Fitting a nanobody to a Knr4/Smi1-like domain

This site poses a mixed chemical problem. Acidic side chains, which need water or polar partners, accompany glycine-rich loops that offer mostly backbone and a few nonpolar groups. The target was a Knr4/Smi1-like domain-containing protein from Pseudomonadota, and the binder was a nanobody. All structures and binding effects described here were inferred by computation, not observed in experiments.

Target sequence: MINIPDYWLDFISKNNLSNKSFEIPDDFDLSGLGADFKVFARSEIDDETSNYYPGINVVKSGYIAVACCLCGSGDPYFINVNDGENGKLYRVYHDDNSIDIVVNNYKDILKFAEPEN

Starting nanobody: EVQVVESGGGLVQPGGSLRLSCAASGFTFSSGIKLIAWYRQAPGNQHERVAIIARGGKEIYRDSVKGRFTISRDNAKNTGYLQMNSLKSEDTAVYYCATPKRGYSRNYEDYYYWGQGTQVTVSS

The predicted pose of the binder on its target:
């Protein structure tokens, strides 16, 4: 079981983000691909980080999987515990573990919420 | 329904060139295709990502093809292209065009709509 930062858990709880979908357009996504994702619930964070690639490969560098890709390249989204609160949101590419920044502050995802179903 | 069709494969000598095309149609999203990816698979190997081009023009290449391959797209036609120059024997594979699906899956192949593939053979 991984140690998920309290600032992330507070962020998703206070904003009711578990299982919510977001779309960051390609001209706002710093990686340039566009980011379309669903934020994990707590148990999914543990599972994706510890039991699946690329999480297994990057967790020792502080990366924790926080969202699944809904479309686009199929690469999950991460925070890094070494950034602390208000750190970056990352994309980690599943085929080579390379890493791009999506936004410089993960709280900025609130600007891009998709409509509720 | 979404369909992708590859063309332009063939037999070429080392150092030669080929231009692959990927025609996508039946797309239900209002803004067209977000990205086009080219993958390849040699016998006995997993699919490997060769290049991606986003709707906005961002290009990502596998290291082994950088400087030799150029991906492009014509957004009005929902068509992608892969210009392959300085081809090597290790580029021999079936090349697949892929475009994203909406949805989450842990199986890599479920991320995309795939074409049937086009064979590229680099042999002297």
């Amino acid at each position: 079981m991984i140690n998920i930062p309290d600032y992330w858990l507070d962020f998703i709880s206070k904003n009711n983000l578990s299982n919510k979908s977001f779309e960051i357009p390609d001209d706002f996504d710093l990686s340039g691909l566009g980011a379309d994702f669903k934020v994990f619930a707590r148990s999914e964070i543990d599972d994706e980080t510890s039991n699946y690639y690329p999480g297994i490969n990057v967790v020792k560098s502080g990366y924790i999987a926080v969202a699944c890709c809904l479309c686009g390249s199929g690469d999950p989204y991460f925070i890094n515990v070494n950034d602390g609160e208000n750190g970056k949101l990352y994309r980690v590419y599943h085929d080579d573990n390379s890493i791009d920044i999506v936004v410089n502050n993960y709280k900025d995802i609130l600007k891009f919420a998709e409509p509720e179903n | 329904e979404v369909q992708v069709v590859e063309s332009g494969g063939g037999l070429v000598q080392p150092g030669g060139s080929l231009r692959l095309s990927c025609a996508a149609s039946g797309f239900t999203f209002s803004s067209g295709i977000k990205l086009i990816a080219w993958y390849r698979q040699a016998p006995g190997n997993q699919h490997e990502r060769v290049a991606i081009i986003a709707r906005g023009g961002k290009e990502i290449y596998r290291d082994s093809v950088k400087g030799r391959f150029t991906i492009s797209r014509d957004n009005a036609k929902n068509t992608g292209y892969l210009q392959m120059n300085s081809l090597k024997s290790e580029d021999t594979a079936v090349y697949y065009c892929a475009t994203p699906k909406r949805g989450y899956s842990r199986n890599y192949e479920d991320y995309y709509y795939w074409g049937q593939g086009t064979q590229v053979t680099v042999s002297s």

Numbering runs sequentially along each chain, not by an antibody scheme. Every edited residue belongs to the binder, and each variant was built on and compared with the working design, the best one so far.

The first variant was Arg106→His/Tyr112→Asn, in the binding loop CDR3. Arg106 had formed salt bridges with target Asp47 and Glu48 and both packed against and hydrogen-bonded to Tyr52, while Tyr112 bonded to the backbone of target Ser73. The modelled interface improved, and both edits were kept. His106 hydrogen-bonded to target Glu48 and lay against Tyr52, and Asn112 bonded to the backbone of target Gly72. Compact polar groups may have fitted better, though neither edit was tested alone.

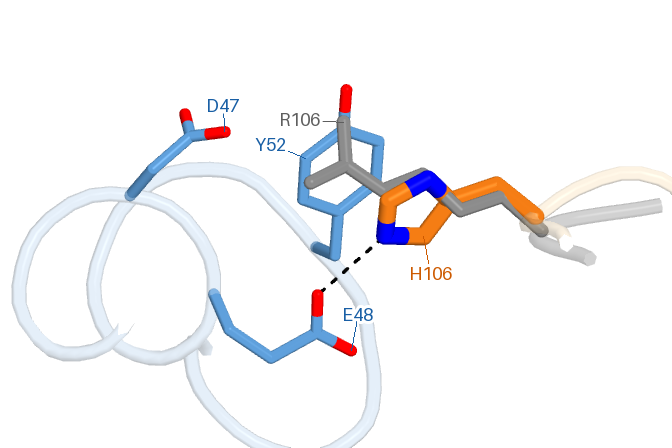
Arg106→His beside target Asp47, Glu48 and Tyr52, with the old side chain gray, the new one orange and target residues blue. Dashes in these pictures mark polar contacts in a single prediction; the text goes by what most predictions agree on, which may be fewer bonds.

Lys34→Phe, in CDR1, replaced a lysine that formed a salt bridge with target Glu23. The modelled interface held about level, and the lysine stayed. The ring rested against target Glu23, Asp36 and Cys71, so packing may have offset the lost charge pair.

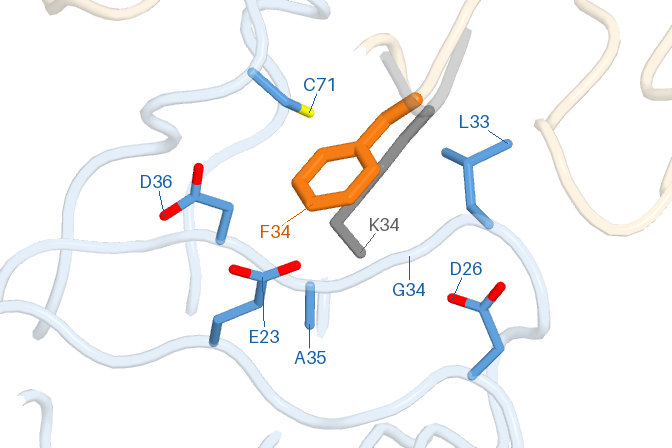
Lys34→Phe near target Glu23, Asp36 and Cys71.

Lys34→Phe/Ala54→Gly again replaced the partner of target Glu23 and also trimmed a CDR2 alanine that touched target Leu33. With little net change in the modelled interface, the working design stood. Phe34 now had no steady contact, and Gly54 only grazed target Gly32 and Leu33, suggesting that neither original contact was essential.

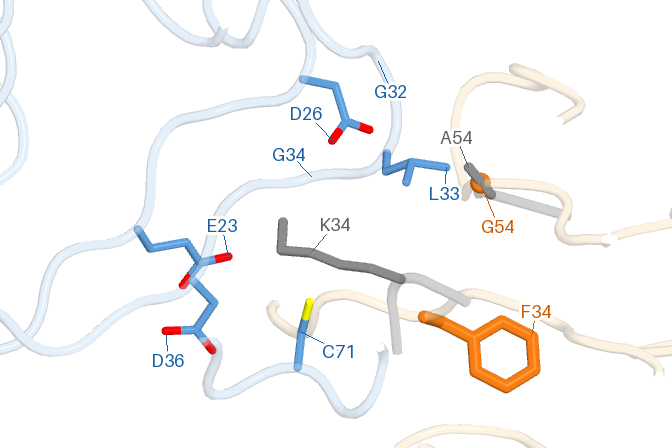
Lys34→Phe/Ala54→Gly near target Glu23, Gly32 and Leu33.

Lys58→Tyr/His106→Met altered CDR2 and CDR3. Lys58 had bonded to the backbone of target Ser31, packed along Ser31 to Leu33 and paired with Asp100, while His106 engaged target Glu48 and Tyr52. The modelled interface deteriorated sharply, and the variant was dropped. It could not be placed reliably on the target. Removing polar partners from both acids was a possible cause.

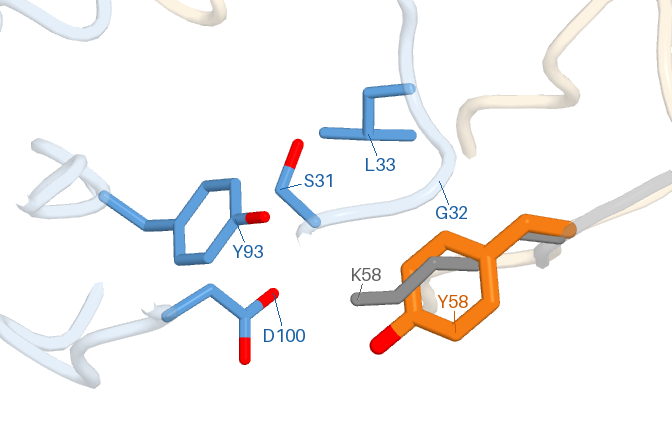
Lys58→Tyr, laid onto the earlier design's pose, near target Ser31, Leu33 and Asp100.

Gly56→Thr added a side chain at a CDR2 position with no lasting target contact. The modelled interface was about as good as before, so glycine remained. Threonine touched target Asp26 and bonded to the backbone of Gly32, but these contacts brought no evident gain.

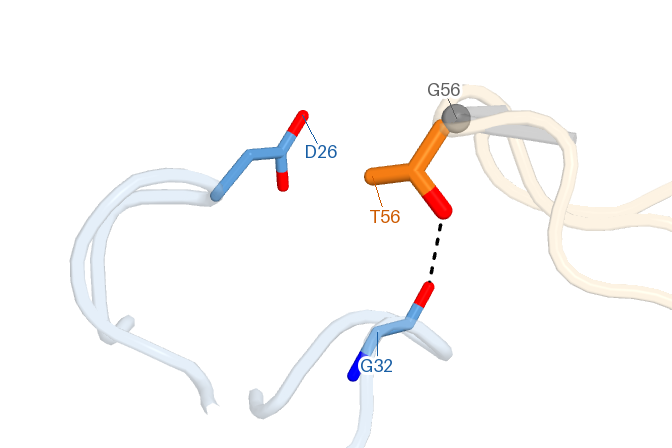
Gly56→Thr beside target Asp26 and Gly32.

Lys58→Arg exchanged the positive group serving target Ser31 and Asp100. This left the modelled interface essentially unchanged and was not adopted. Arginine preserved the backbone hydrogen bond and the salt bridge, probably making it an adequate substitute, although some packing on target Leu33 and Ser73 disappeared.

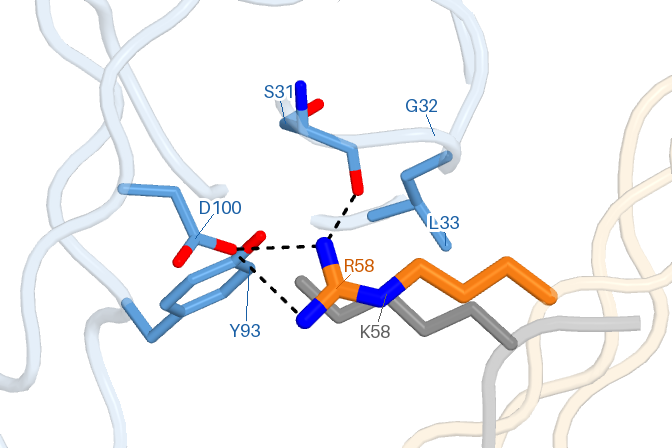
Lys58→Arg near target Ser31, Gly32 and Asp100.

Ala54→Gly/Tyr111→Trp removed the methyl group against target Leu33 and enlarged a CDR3 ring lying along target Gly72, Ser73 and Gly74. The modelled interface improved, making this the working design. Trp111 kept those contacts and also reached target His94, while Gly54 scarcely met Leu33 and binder Lys58 lost its salt bridge. A broad indole plausibly suited the exposed backbone, but its contribution was not isolated.

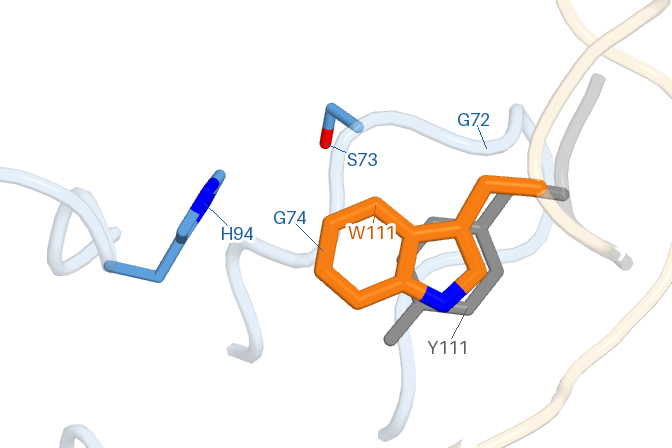
Tyr111→Trp beside target Gly72, Ser73, Gly74 and His94.

Lys58→Arg was then tried in this background, where the lysine only packed against target Gly32 and Leu33. The modelled interface neither improved nor deteriorated appreciably, and lysine was retained. Arginine reached target Ser31 and Asp100, and binder Lys34 gained a salt bridge with target Asp36. Such pairs may barely repay the cost of shedding water.

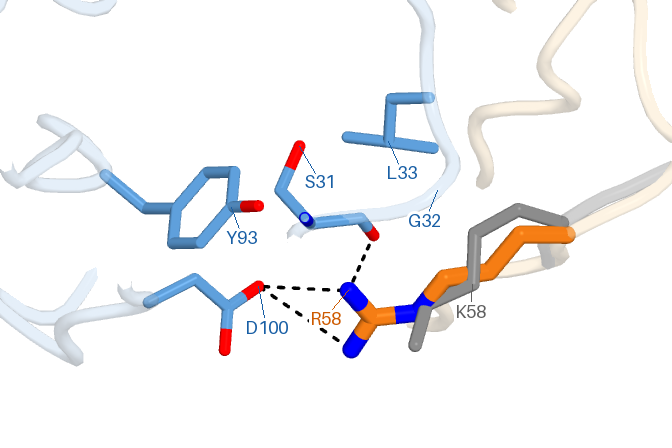
Lys58→Arg near target Ser31, Leu33 and Asp100.

Gly54→Asn/Tyr104→Arg changed the glycine skimming target Leu33 and a CDR3 tyrosine that touched target Phe40 and Cys68 and hydrogen-bonded to Glu48. A large deterioration of the modelled interface ruled the pair out. Yet Asn54 bonded to the backbone of target Gly32 and Leu33, and Arg104 kept the packing while forming salt bridges with target Glu44 and Glu48. The contacts did not explain the result.

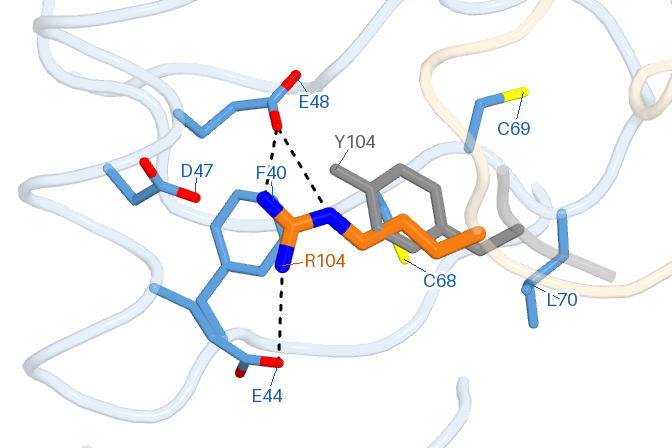
Tyr104→Arg among target Phe40, Glu44, Glu48 and Cys68.

Leu35→Val/Trp111→Leu shortened a CDR1 leucine touching target Leu33 and Cys71 and replaced the ring covering target Gly72 to Gly74 and His94. The modelled interface deteriorated, and neither edit was kept. Both smaller side chains only brushed the target, suggesting that nonpolar character was insufficient without reach.

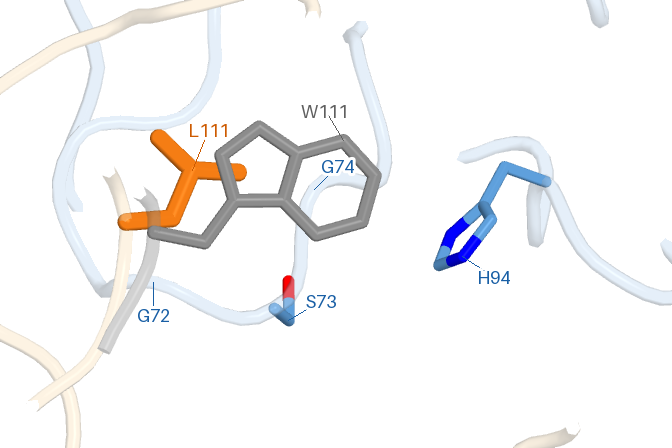
Trp111→Leu beside target Gly72, Ser73, Gly74 and His94.

Gly103→Arg changed a CDR3 glycine whose backbone hydrogen-bonded to that of target Leu70. The modelled interface improved, and the edit joined the working design. Arg103 itself lost that bond and hardly touched target Cys69 and Leu70. Elsewhere, binder Lys34 gained packing on target Gly34, binder Ile52 met target Leu33 and binder Lys58 regained target Asp100, while Trp111 left target His94. The benefit may have been indirect, through a change in how the loops settled.

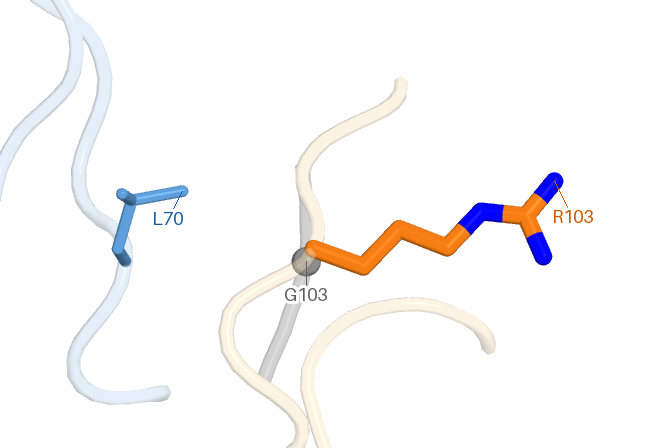
Gly103→Arg beside target Leu70.

Leu35→Ala cut back a side chain now packed against target Leu33, Cys71 and Ser73. The modelled interface deteriorated severely, so leucine stayed. Alanine made no steady contact, and binder His106 lost its hydrogen bond to target Tyr52. New contacts from binder Gly56 and Pro100 did not compensate. Leucine probably steadied the complex by spanning both glycine-rich target loops.

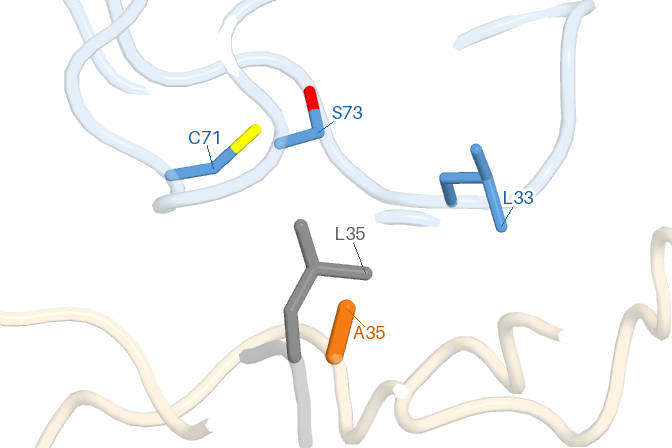
Leu35→Ala near target Leu33, Cys71 and Ser73.

Leu35→Asp/Tyr104→His changed the same leucine along with the tyrosine that met target Glu48 and Cys68. The modelled interface deteriorated greatly, and the pair was discarded. No dependable binding arrangement emerged. A carboxylate probably suited neither the nonpolar contacts nor the acidic surroundings, although the histidine may also have contributed.

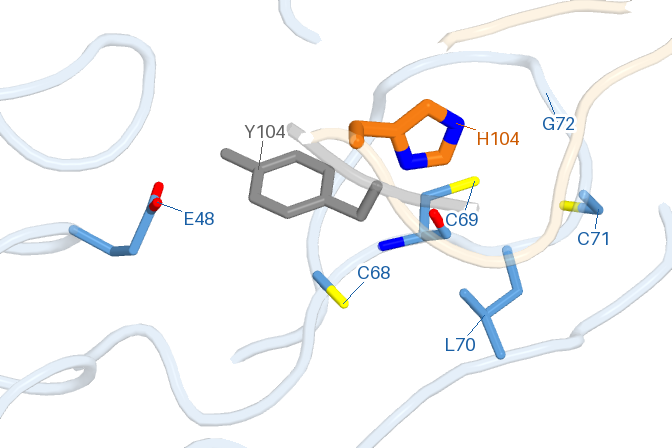
Tyr104→His, laid onto the earlier design's pose, near target Glu48 and Cys68.

In Lys34→Val/Ile53→Tyr, the lysine had paired with target Glu23, bonded to the backbone of Ile24 and Ala35 and packed against Gly34, Asp36 and Cys71. Ile53, in CDR2, had only grazed target Leu33. The modelled interface deteriorated steeply, and the working design stood. Neither new residue held a target contact. Since phenylalanine had earlier been tolerated at position 34, valine's short reach or the added tyrosine bulk seemed likelier causes than lost charge alone.

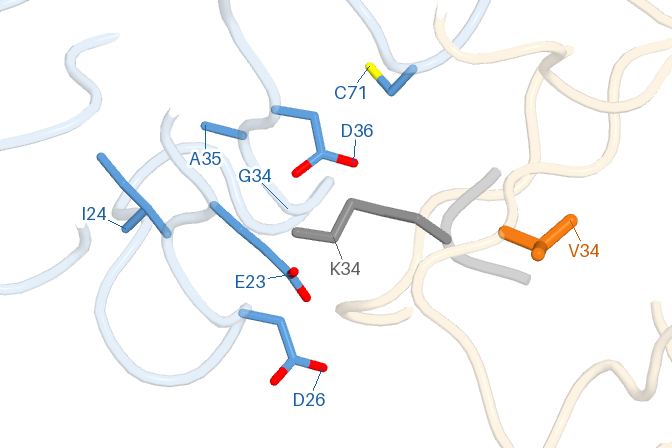
Lys34→Val near target Glu23, Ile24, Ala35 and Asp36.

Gly54→Thr/His106→Ser enlarged the glycine beside target Leu33 and shortened the histidine that packed against and hydrogen-bonded to target Glu48 and Tyr52. Deterioration of the modelled interface was pronounced, and both edits were rejected. The binder's placement was uncertain, leaving crowding at position 54 and lost reach at 106 as conjectures.

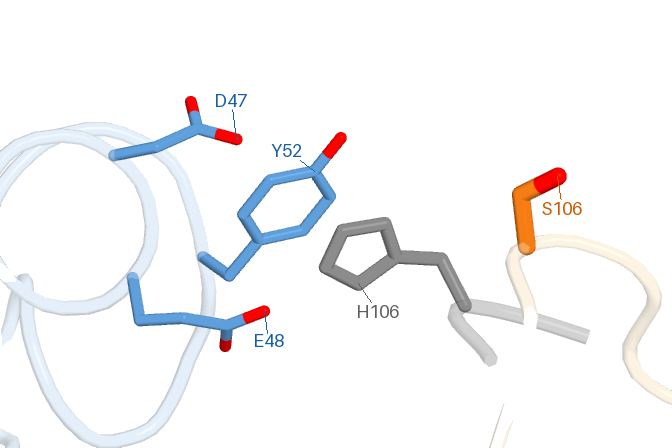
His106→Ser, laid onto the earlier design's pose, near target Asp47, Glu48 and Tyr52.

Tyr104→Leu replaced the residue that hydrogen-bonded to target Glu48 and lay against Cys68. The modelled interface deteriorated drastically, and tyrosine was retained. Leucine found no stable contact, the binder shifted, and its Lys58 lost the salt bridge with target Asp100. Tyrosine's ring and hydroxyl probably helped to position the whole nanobody.

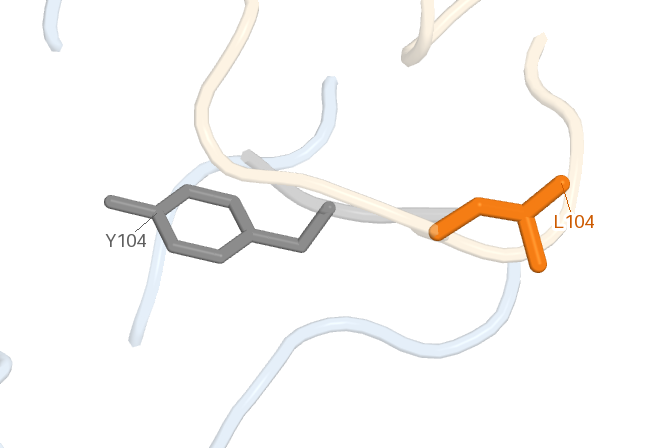
Tyr104→Leu, with the old binder laid onto the new pose and no target residue near enough to draw.

The best design overall carried Ala54→Gly/Gly103→Arg/Arg106→His/Tyr111→Trp/Tyr112→Asn. Its modelled interface was greatly improved over the start and was predicted with confidence.

Final nanobody: EVQVVESGGGLVQPGGSLRLSCAASGFTFSSGIKLIAWYRQAPGNQHERVAIIGRGGKEIYRDSVKGRFTISRDNAKNTGYLQMNSLKSEDTAVYYCATPKRRYSHNYEDWNYWGQGTQVTVSS

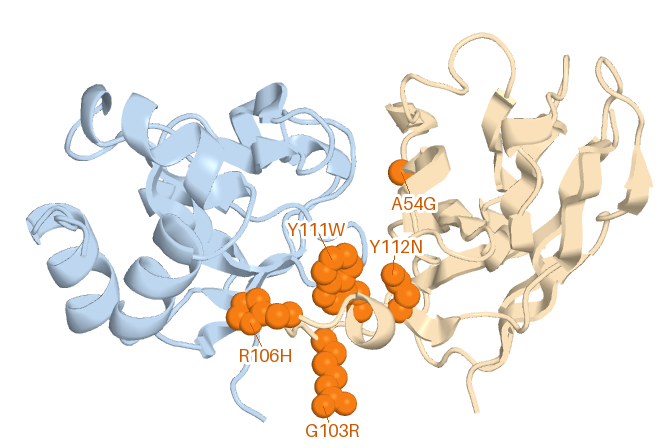
The final complex, with the target pale blue, the binder pale orange and side chains that differ from the start as orange spheres.

The predictions most clearly favored a nonpolar side chain with leucine's reach at binder position 35, spanning target Leu33 and Cys71, and tyrosine at 104, meeting target Glu48 and Cys68. They also favored Arg103, despite its scant contact. Paired edits supported a broad ring at 111 and a small polar group at 112 against the target's Gly72 loop, histidine at 106 beside target Glu48 and Tyr52, and minimal bulk at 54. Binder Lys34, Arg49, Arg55, Lys58 and Arg102 supplied positive partners for the target's acids, though position 34 tolerated phenylalanine and 58 tolerated arginine.

The predictions disfavored shortening Leu35 or replacing Tyr104. With less certainty, because the edits came in pairs, they also disfavored an acid at 35, valine at 34, tyrosine at 53 or 58, asparagine or threonine at 54, methionine or serine at 106, and leucine at 111. Extra hydrogen bonds and salt bridges did not by themselves ensure better predicted binding.